User: The target is a nucleotidyltransferase domain protein from Synergistales.

Target sequence: MLTREIVETAHPLKIVLFGKADKGRWANDVDLLVVVPEEVPLRQTAFMLRERMRRTAVPFKLIITTPNDLEEPKRPLGLIYRHIIESGRVIYAA

Starting nanobody, numbered sequentially along the chain: QVQLQESGGGLVQAGGSLRLSCAASGNTDSFSLMGWYRQAPGKEREFVAAILSTGLPVYADSVKGRFTISRDNAKNTVYLQMNSLKPEDTAVYYCASIQDGYWGQGTQVTVSS

The predicted pose of the binder on its target:
């Protein structure tokens, strides 16, 4: 259900579940990394996703990024995003 | 709608320590990736450290081993412990909600030789 809402809204390349939600069935927060195509407007898409997902009963945290953000060697934040992908659970791949 | 309030800045001698705090309020789905940036006069704002909601940190090379970022998710507060301070650490330090581009007003850190 949550995955379907994201796919319909953002048409992502990948969705990765991380944090508390991937470790238990009653987690309070769902932590998601959503990788979208480069042409996707990140701020607008993040806003739309957050608005749609607030209608769910599950609290969530959302990180949105692109393949270029992941591959840029000079961005320290890319290290966090790559770690999430490597250690999290991929729940959707296009 | 996120509000970020920094505190803990001040004047300290080289080799000293300071602990910065950032109290965050508002929409919690913006708190997944929080961090600290700094800006010295006449320079561009630069990354210092970030911390994920899970507690995983990342640091700029210039502060590794000297600075420690941490967070208390129950209080929506992020901390930056700054040890072994150098004059080149002098800057205004800004707390940020990184994904959404929310910033605090900044707190001045001045390190004298």
């Amino acid at each position: 259900m949550l995955t379907r809402e994201i796919v319909e809204t953002a048409h992502p390349l990948k969705i990765v579940l991380f944090g508390k939600a991937d470790k238990g069935r009653w987690a309070n927060d769902v932590d998601l990394l959503v990788v979208v195509p480069e042409e996707v407007p990140l701020r607008q898409t993040a806003f739309m996703l957050r608005e749609r997902m607030r209608r769910t009963a599950v609290p969530f945290k959302l990180i949105i990024t692109t393949p270029n953000d992941l591959e840029e060697p000079k961005r320290p934040l890319g290290l966090i995003y790559r770690h999430i992908i490597e250690s999290g659970r991929v729940i959707y791949a296009a | 709608q996120v509000q970020l309030q920094e505190s803990g800045g001040g004047l300290v001698q080289a080799g000293g320590s300071l602990r910065l705090s950032c109290a965050a309020s508002g929409n919690t789905d913006s708190f997944s990736l929080m961090g600290w940036y700094r800006q010295a006069p006449g320079k561009e704002r630069e990354f210092v450290a970030a911390i994920l909601s899970t507690g995983l940190p990342v640091y700029a090379d210039s502060v590794k081993g000297r600075f420690t970022i941490s967070r208390d998710n129950a209080k929506n507060t992020v901390y930056l412990q700054m040890n072994s301070l150098k004059p080149e650490d002098t800057a205004v330090y800004y707390c940020a909600s990184i994904q959404d581009g929310y910033w605090g007003q900044g707190t001045q850190v001045t390190v004298s030789s």

Model: All the structures here, and every verdict on whether a change strengthens, weakens or preserves binding, are computed rather than measured.

User: The first candidate changes the binder's N to W at position 27 and L to T at position 33. Would these be worth keeping?

Model: No, predicted binding declines sharply. In CDR1, N27 only grazes the target's R54, while L33 rests against its helical I80 and Y81. The candidate cannot be placed reliably on the target. Smaller, more polar threonine may suit that hydrophobic surface poorly, but either substitution could be responsible. The starting design remains the incumbent.

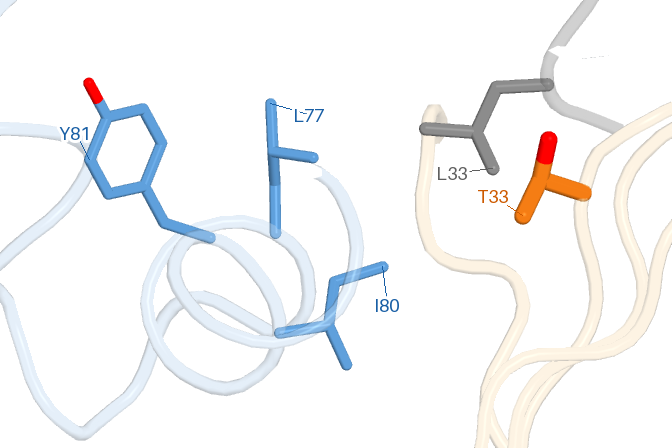
L to T at position 33 with target L77, I80 and Y81, showing the old side chain in gray, the new in orange and target residues in blue. Throughout, dashed lines are the polar contacts of just the one model drawn; some don't hold up in repeat predictions, and the text doesn't count them.

User: Are D to H at position 29 and L to A at position 56 tolerated without loss of affinity?

Model: Yes, predicted affinity is about the same. D29 in CDR1 lies against the target's R50 and F60 and forms a salt bridge with R54; histidine merely brushes R54, F60 and K61. In CDR2, alanine gives up leucine's contact with target H83 and just reaches I80. These thinner contacts don't explain the even result, and the incumbent stays.

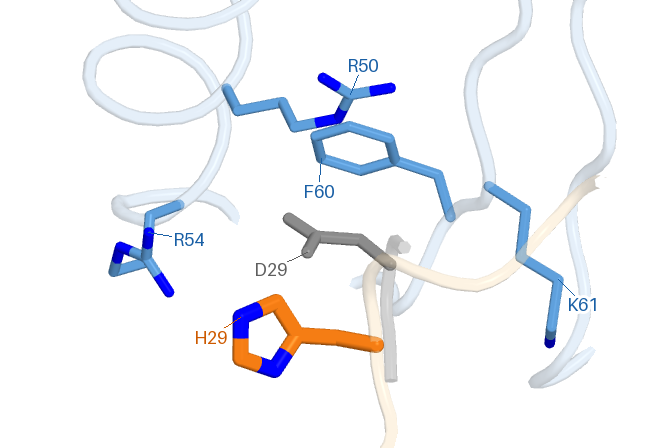
D to H at position 29, with target R50, R54, F60 and K61.

User: S to K at position 53: keep or toss?

Model: Toss; predicted binding is much worse. S53 in CDR2 hydrogen-bonds to the target's D31 and sits against K61, both on strands. With lysine, no dependable binding arrangement emerges. It might pair with an aspartate in principle, but here it is probably too long and brings positive charge close to K61.

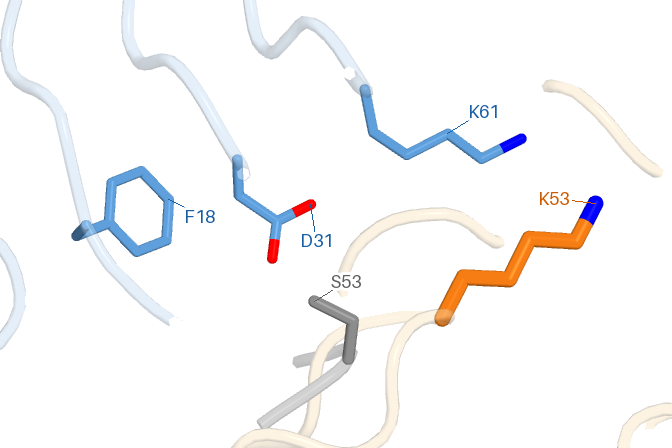
S to K at position 53, with target F18, D31 and K61.

User: Relative to the incumbent, does L to M at position 52 give a tighter or a looser binder?

Model: Looser, by prediction. L52 in CDR2 nestles among the target's F18, I80 and I84. Methionine is also hydrophobic, yet the modelled complex becomes uncertain, suggesting that this patch prefers leucine's branched shape.

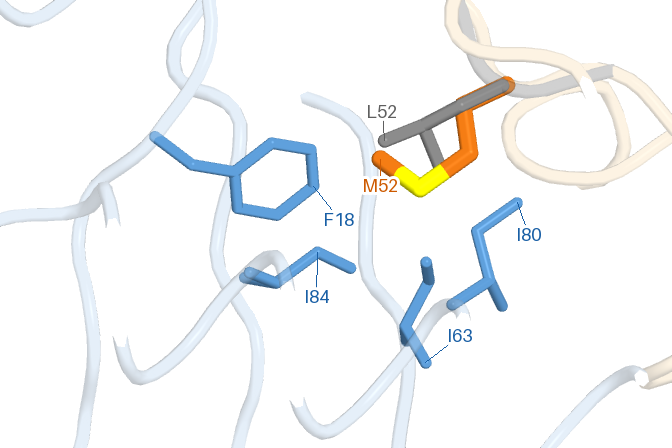
L to M at position 52, with target F18, I63, I80 and I84.

User: Is complex formation favoured or disfavoured by F to N at position 31 with L to G at position 56?

Model: Strongly disfavoured in the prediction, which settles on no clear arrangement. The binder's F31 in CDR1 only skims target K61, and L56 leans on target H83. Losing the aromatic ring could unsettle CDR1, or glycine could loosen CDR2; the pair doesn't tell us which.

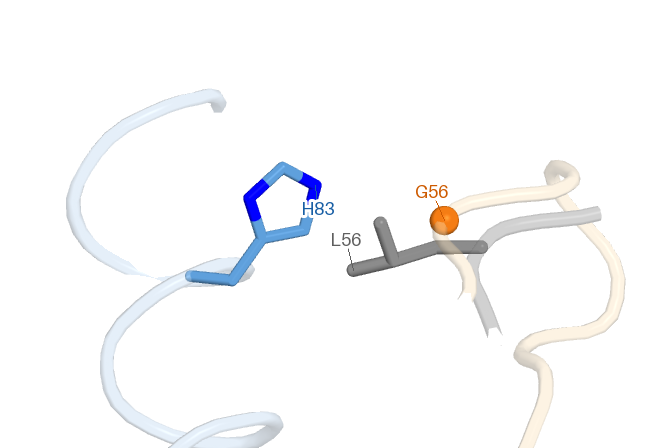
L to G at position 56, with target H83.

User: Would L to A at position 33 and S to Y at position 53 be worth adopting?

Model: No, predicted binding declines, and the binder's placement is unclear. Alanine is probably too short to cover target I80 and Y81 as L33 does. Tyrosine keeps a hydroxyl, but holds it much farther out than the serine that bonds to target D31. Either could account for the loss.

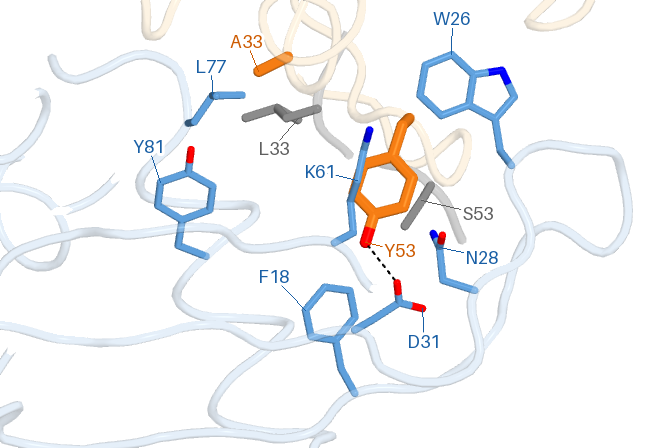
S to Y at position 53 and L to A at position 33, with target F18, W26, N28, D31, K61, L77 and Y81.

User: Does affinity tolerate S to P at position 32 together with L to Y at position 52?

Model: No, much of the predicted affinity is lost, and no trustworthy complex appears. S32 in CDR1 lies along the target strand at K61 and I63, where proline would restrict the binder's backbone. Tyrosine may also crowd the hydrophobic patch that holds L52.

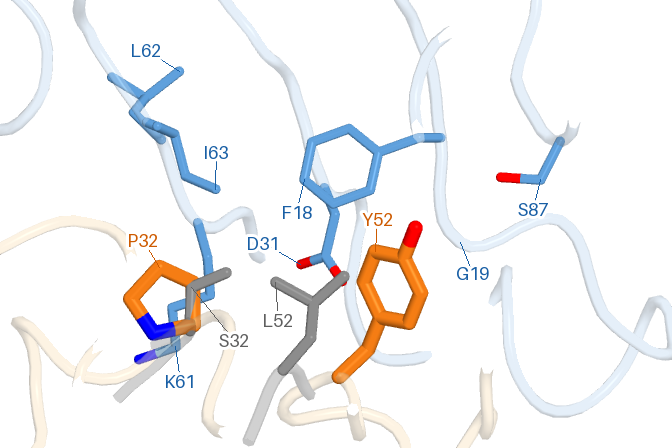
L to Y at position 52 and S to P at position 32, with target F18, G19, D31, K61, L62, I63 and S87.

User: Keep or toss A to D at position 50?

Model: Toss; computed binding worsens greatly. The binder's A50 in CDR2 makes only glancing contact with target L77 and I80. The candidate has no reliable placement, plausibly because aspartate would bury a charge beside those hydrophobic side chains. Even a lightly engaged position can have strict requirements.

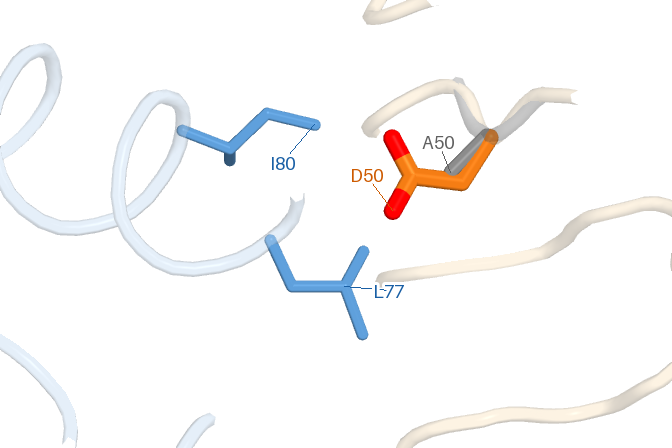
A to D at position 50, laid onto the earlier design's pose, with target L77 and I80.

User: With L to F at position 52 and S to T at position 53, is the binder tighter or looser?

Model: It is predicted to be looser, with its position on the target unresolved. Both substitutions look conservative, but phenylalanine puts a rigid ring where leucine fits among target F18, I80 and I84, and threonine adds a methyl near target D31 and K61. This stretch of CDR2 may have little spare room.

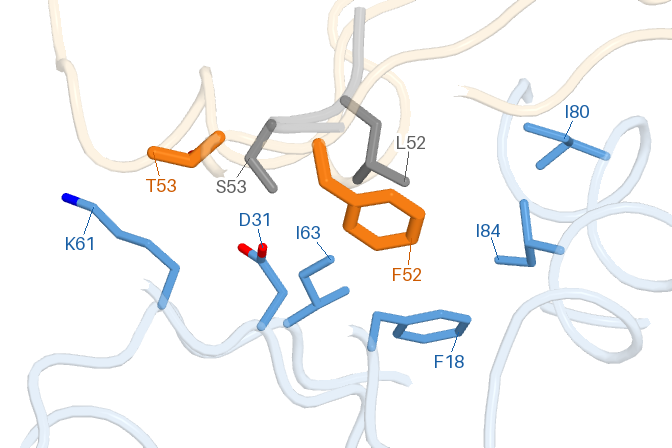
L to F at position 52 and S to T at position 53, with target F18, D31, K61, I63, I80 and I84.

User: Do L to F at position 33 and Q to D at position 99 favour or disfavour the complex?

Model: They disfavour it in the model, leaving no credible arrangement. Q99 in CDR3 touches target I63 and hydrogen-bonds to Y81 and the backbone of I64. Aspartate is shorter and brings charge into largely hydrophobic surroundings, while phenylalanine may be too bulky for leucine's place by I80 and Y81. Their effects cannot be separated.

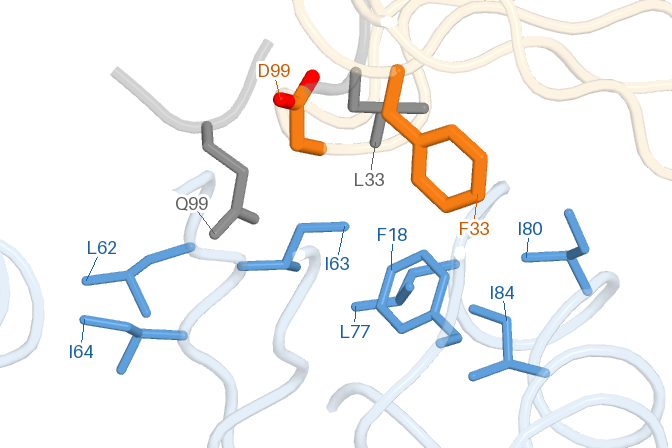
L to F at position 33 and Q to D at position 99, with target F18, L62, I63, I64, L77, I80 and I84.

User: If D to E at position 29 and S to Y at position 32 were adopted, would they be worth keeping?

Model: No, binding is expected to decline, and the complex is poorly defined. Glutamate preserves the charge that pairs with target R54 but extends its reach. Tyrosine puts a large ring where serine meets target K61 and I63. Either might disturb how CDR1 sits.

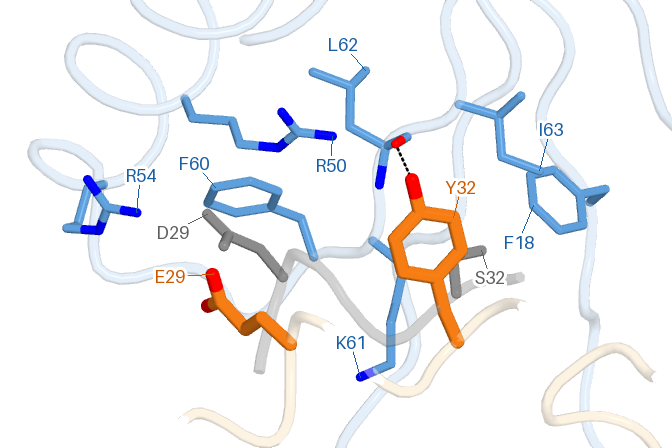
S to Y at position 32 and D to E at position 29, with target F18, R50, R54, F60, K61, L62 and I63.

User: Are L to G at position 33 and I to K at position 98 tolerated?

Model: No, predicted affinity falls steeply, with no convincing placement. Glycine removes the side chain covering target I80 and Y81, and lysine puts a charge where CDR3's I98 meets target L77. Both plausibly weaken the hydrophobic contact with that helix.

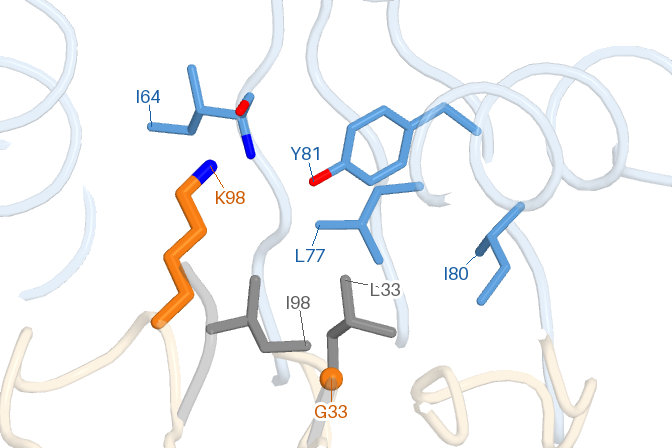
I to K at position 98 and L to G at position 33, laid onto the earlier design's pose, with target I64, L77, I80 and Y81.

User: L to F at position 56: keep or toss?

Model: Keep; predicted binding improves, making this the new incumbent. Leucine rests on target H83, whereas phenylalanine spans both H83 and I80, so the broader ring probably covers the helix better. Elsewhere, the binder's D29 gains a salt bridge with target R50, although L33 loses touch with target Y81 and framework residue F47 with target L77.

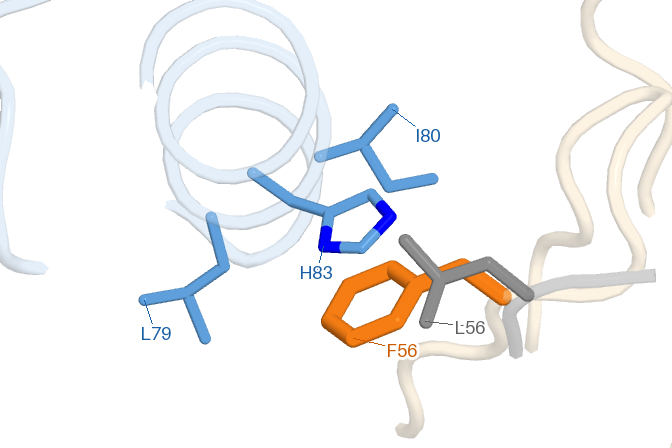
L to F at position 56, with target L79, I80 and H83.

User: Against this incumbent, is N to E at position 27 tighter or looser?

Model: Neither; predicted affinity roughly matches. N27 now lies against target R54, and glutamate keeps that contact while adding a salt bridge. The pairing may gain little because water competes for the charges and the binder's D29 already engages R54. N27 stays.

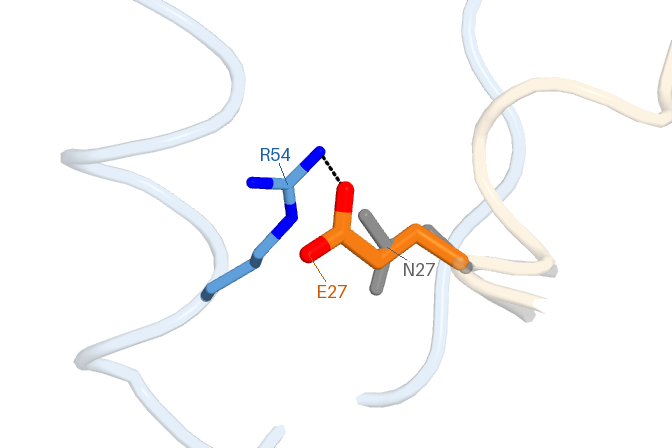
N to E at position 27, with target R54.

User: Is complex formation favoured or disfavoured by F to N at position 56?

Model: Disfavoured, the prediction says. Asparagine hydrogen-bonds to target H83 but gives up the ring's contact with I80 and H83. The binder's L33 and F47 regain target Y81 and L77, while D29 and D100 lose backbone hydrogen bonds to target R50 and R43, respectively. Hydrophobic coverage seems more valuable here than a polar bond, so F56 stays.

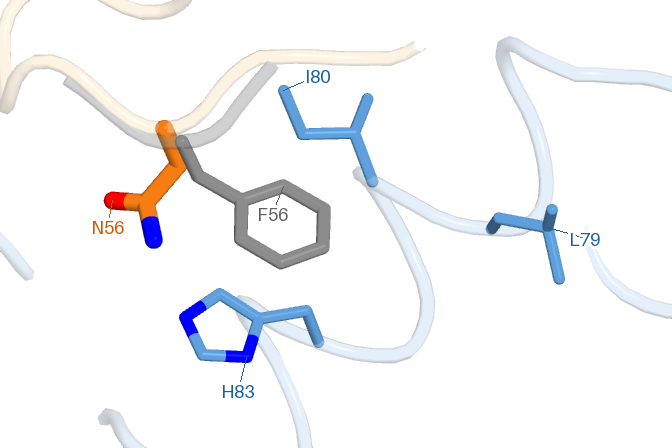
F to N at position 56, with target L79, I80 and H83.

User: Would L to P at position 52 be worth keeping?

Model: No, modelled binding declines. Proline retains target I80 but loses F18 and I84. The binder's L33 recovers target Y81, yet N27 leaves R54, and D29 loses its salt bridge and backbone hydrogen bond with R50. An underfilled patch may shift the whole binder.

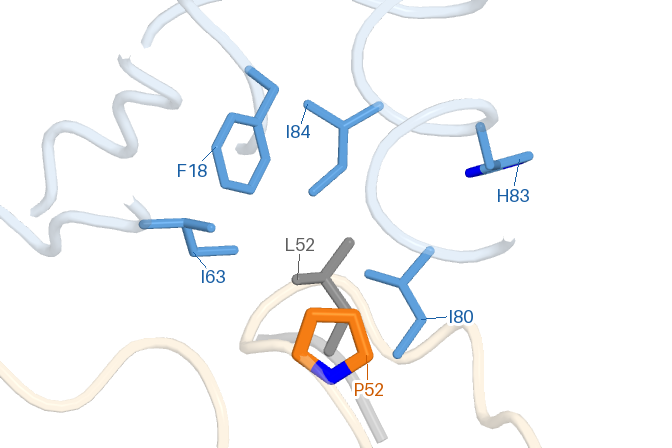
L to P at position 52, with target F18, I63, I80, H83 and I84.

User: Are S to Y at position 32 and D to W at position 100 tolerated without loss of affinity?

Model: No, predicted affinity drops. Tyrosine touches target K61 and I63, as serine does. In CDR3, tryptophan lies against target R50 but forfeits aspartate's salt bridge to it and the backbone hydrogen bond to R43. The binder's N27 also leaves R54, and D29 loses its backbone bond and close contact with R50. The missing charge is a plausible cause, though tyrosine appears in both weaker candidates that carry it without ever being tested alone.

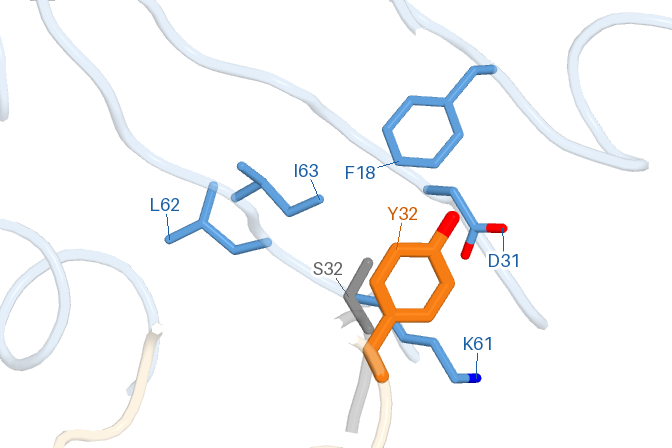
S to Y at position 32, with target F18, D31, K61, L62 and I63.

User: V to T at position 58 with Q to M at position 99: keep or toss?

Model: Keep; predicted binding improves, and both enter the incumbent. In CDR2, threonine retains valine's contact with target I80 but lets go of P76 and L79. Methionine trades glutamine's hydrogen bonds to target I64 and Y81 for contact with L77, while keeping I63. The binder's S32 also slips from target K61, and D100 loses its backbone bond to R43. Methionine may suit these hydrophobic neighbours better, but neither substitution can be credited alone.

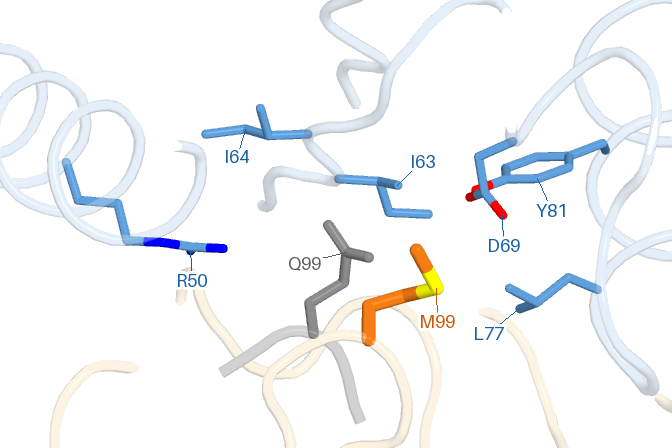
Q to M at position 99, with target R50, I63, I64, D69, L77 and Y81.

User: Which design is best overall?

Model: The one carrying L to F at position 56, V to T at position 58 and Q to M at position 99. It is predicted to bind far better than the start, with moderate confidence in the modelled interface.

Final sequence: QVQLQESGGGLVQAGGSLRLSCAASGNTDSFSLMGWYRQAPGKEREFVAAILSTGFPTYADSVKGRFTISRDNAKNTVYLQMNSLKPEDTAVYYCASIMDGYWGQGTQVTVSS

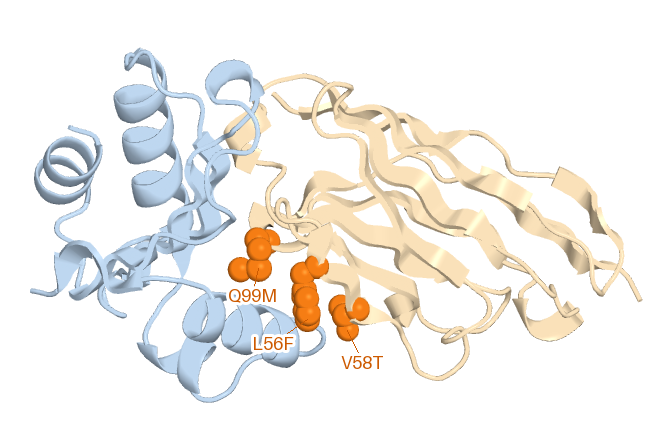
The whole final complex, with the target pale blue, the binder pale orange and side chains that differ from the start as orange spheres.

User: What does this target want from a binder?

Model: The predictions favour hydrophobic coverage around the target's I80. The binder supplies leucine at 52 for F18, I80 and I84, phenylalanine at 56 for I80 and H83, and leucine at 33 for I80. Methionine at 99, spanning target I63 and L77, is favoured in combination with threonine at 58.

Along the target's strands, the favoured design keeps small polar side chains: S53 bonds to target D31, and S32 to the backbone of target L62. Its D29 pairs with target R50 and R54, and D100 with R50, although one candidate lacking D29 fares about as well and extra charge at 27 adds little.

The predictions argue against replacing the binder's L52, even with another hydrophobic residue, and against aspartate at 50, lysine at 53 or asparagine at 56. More tentatively, since the evidence comes from paired substitutions, they discourage changing L33, enlarging S32, putting charge at 98 or 99, and removing it from 100.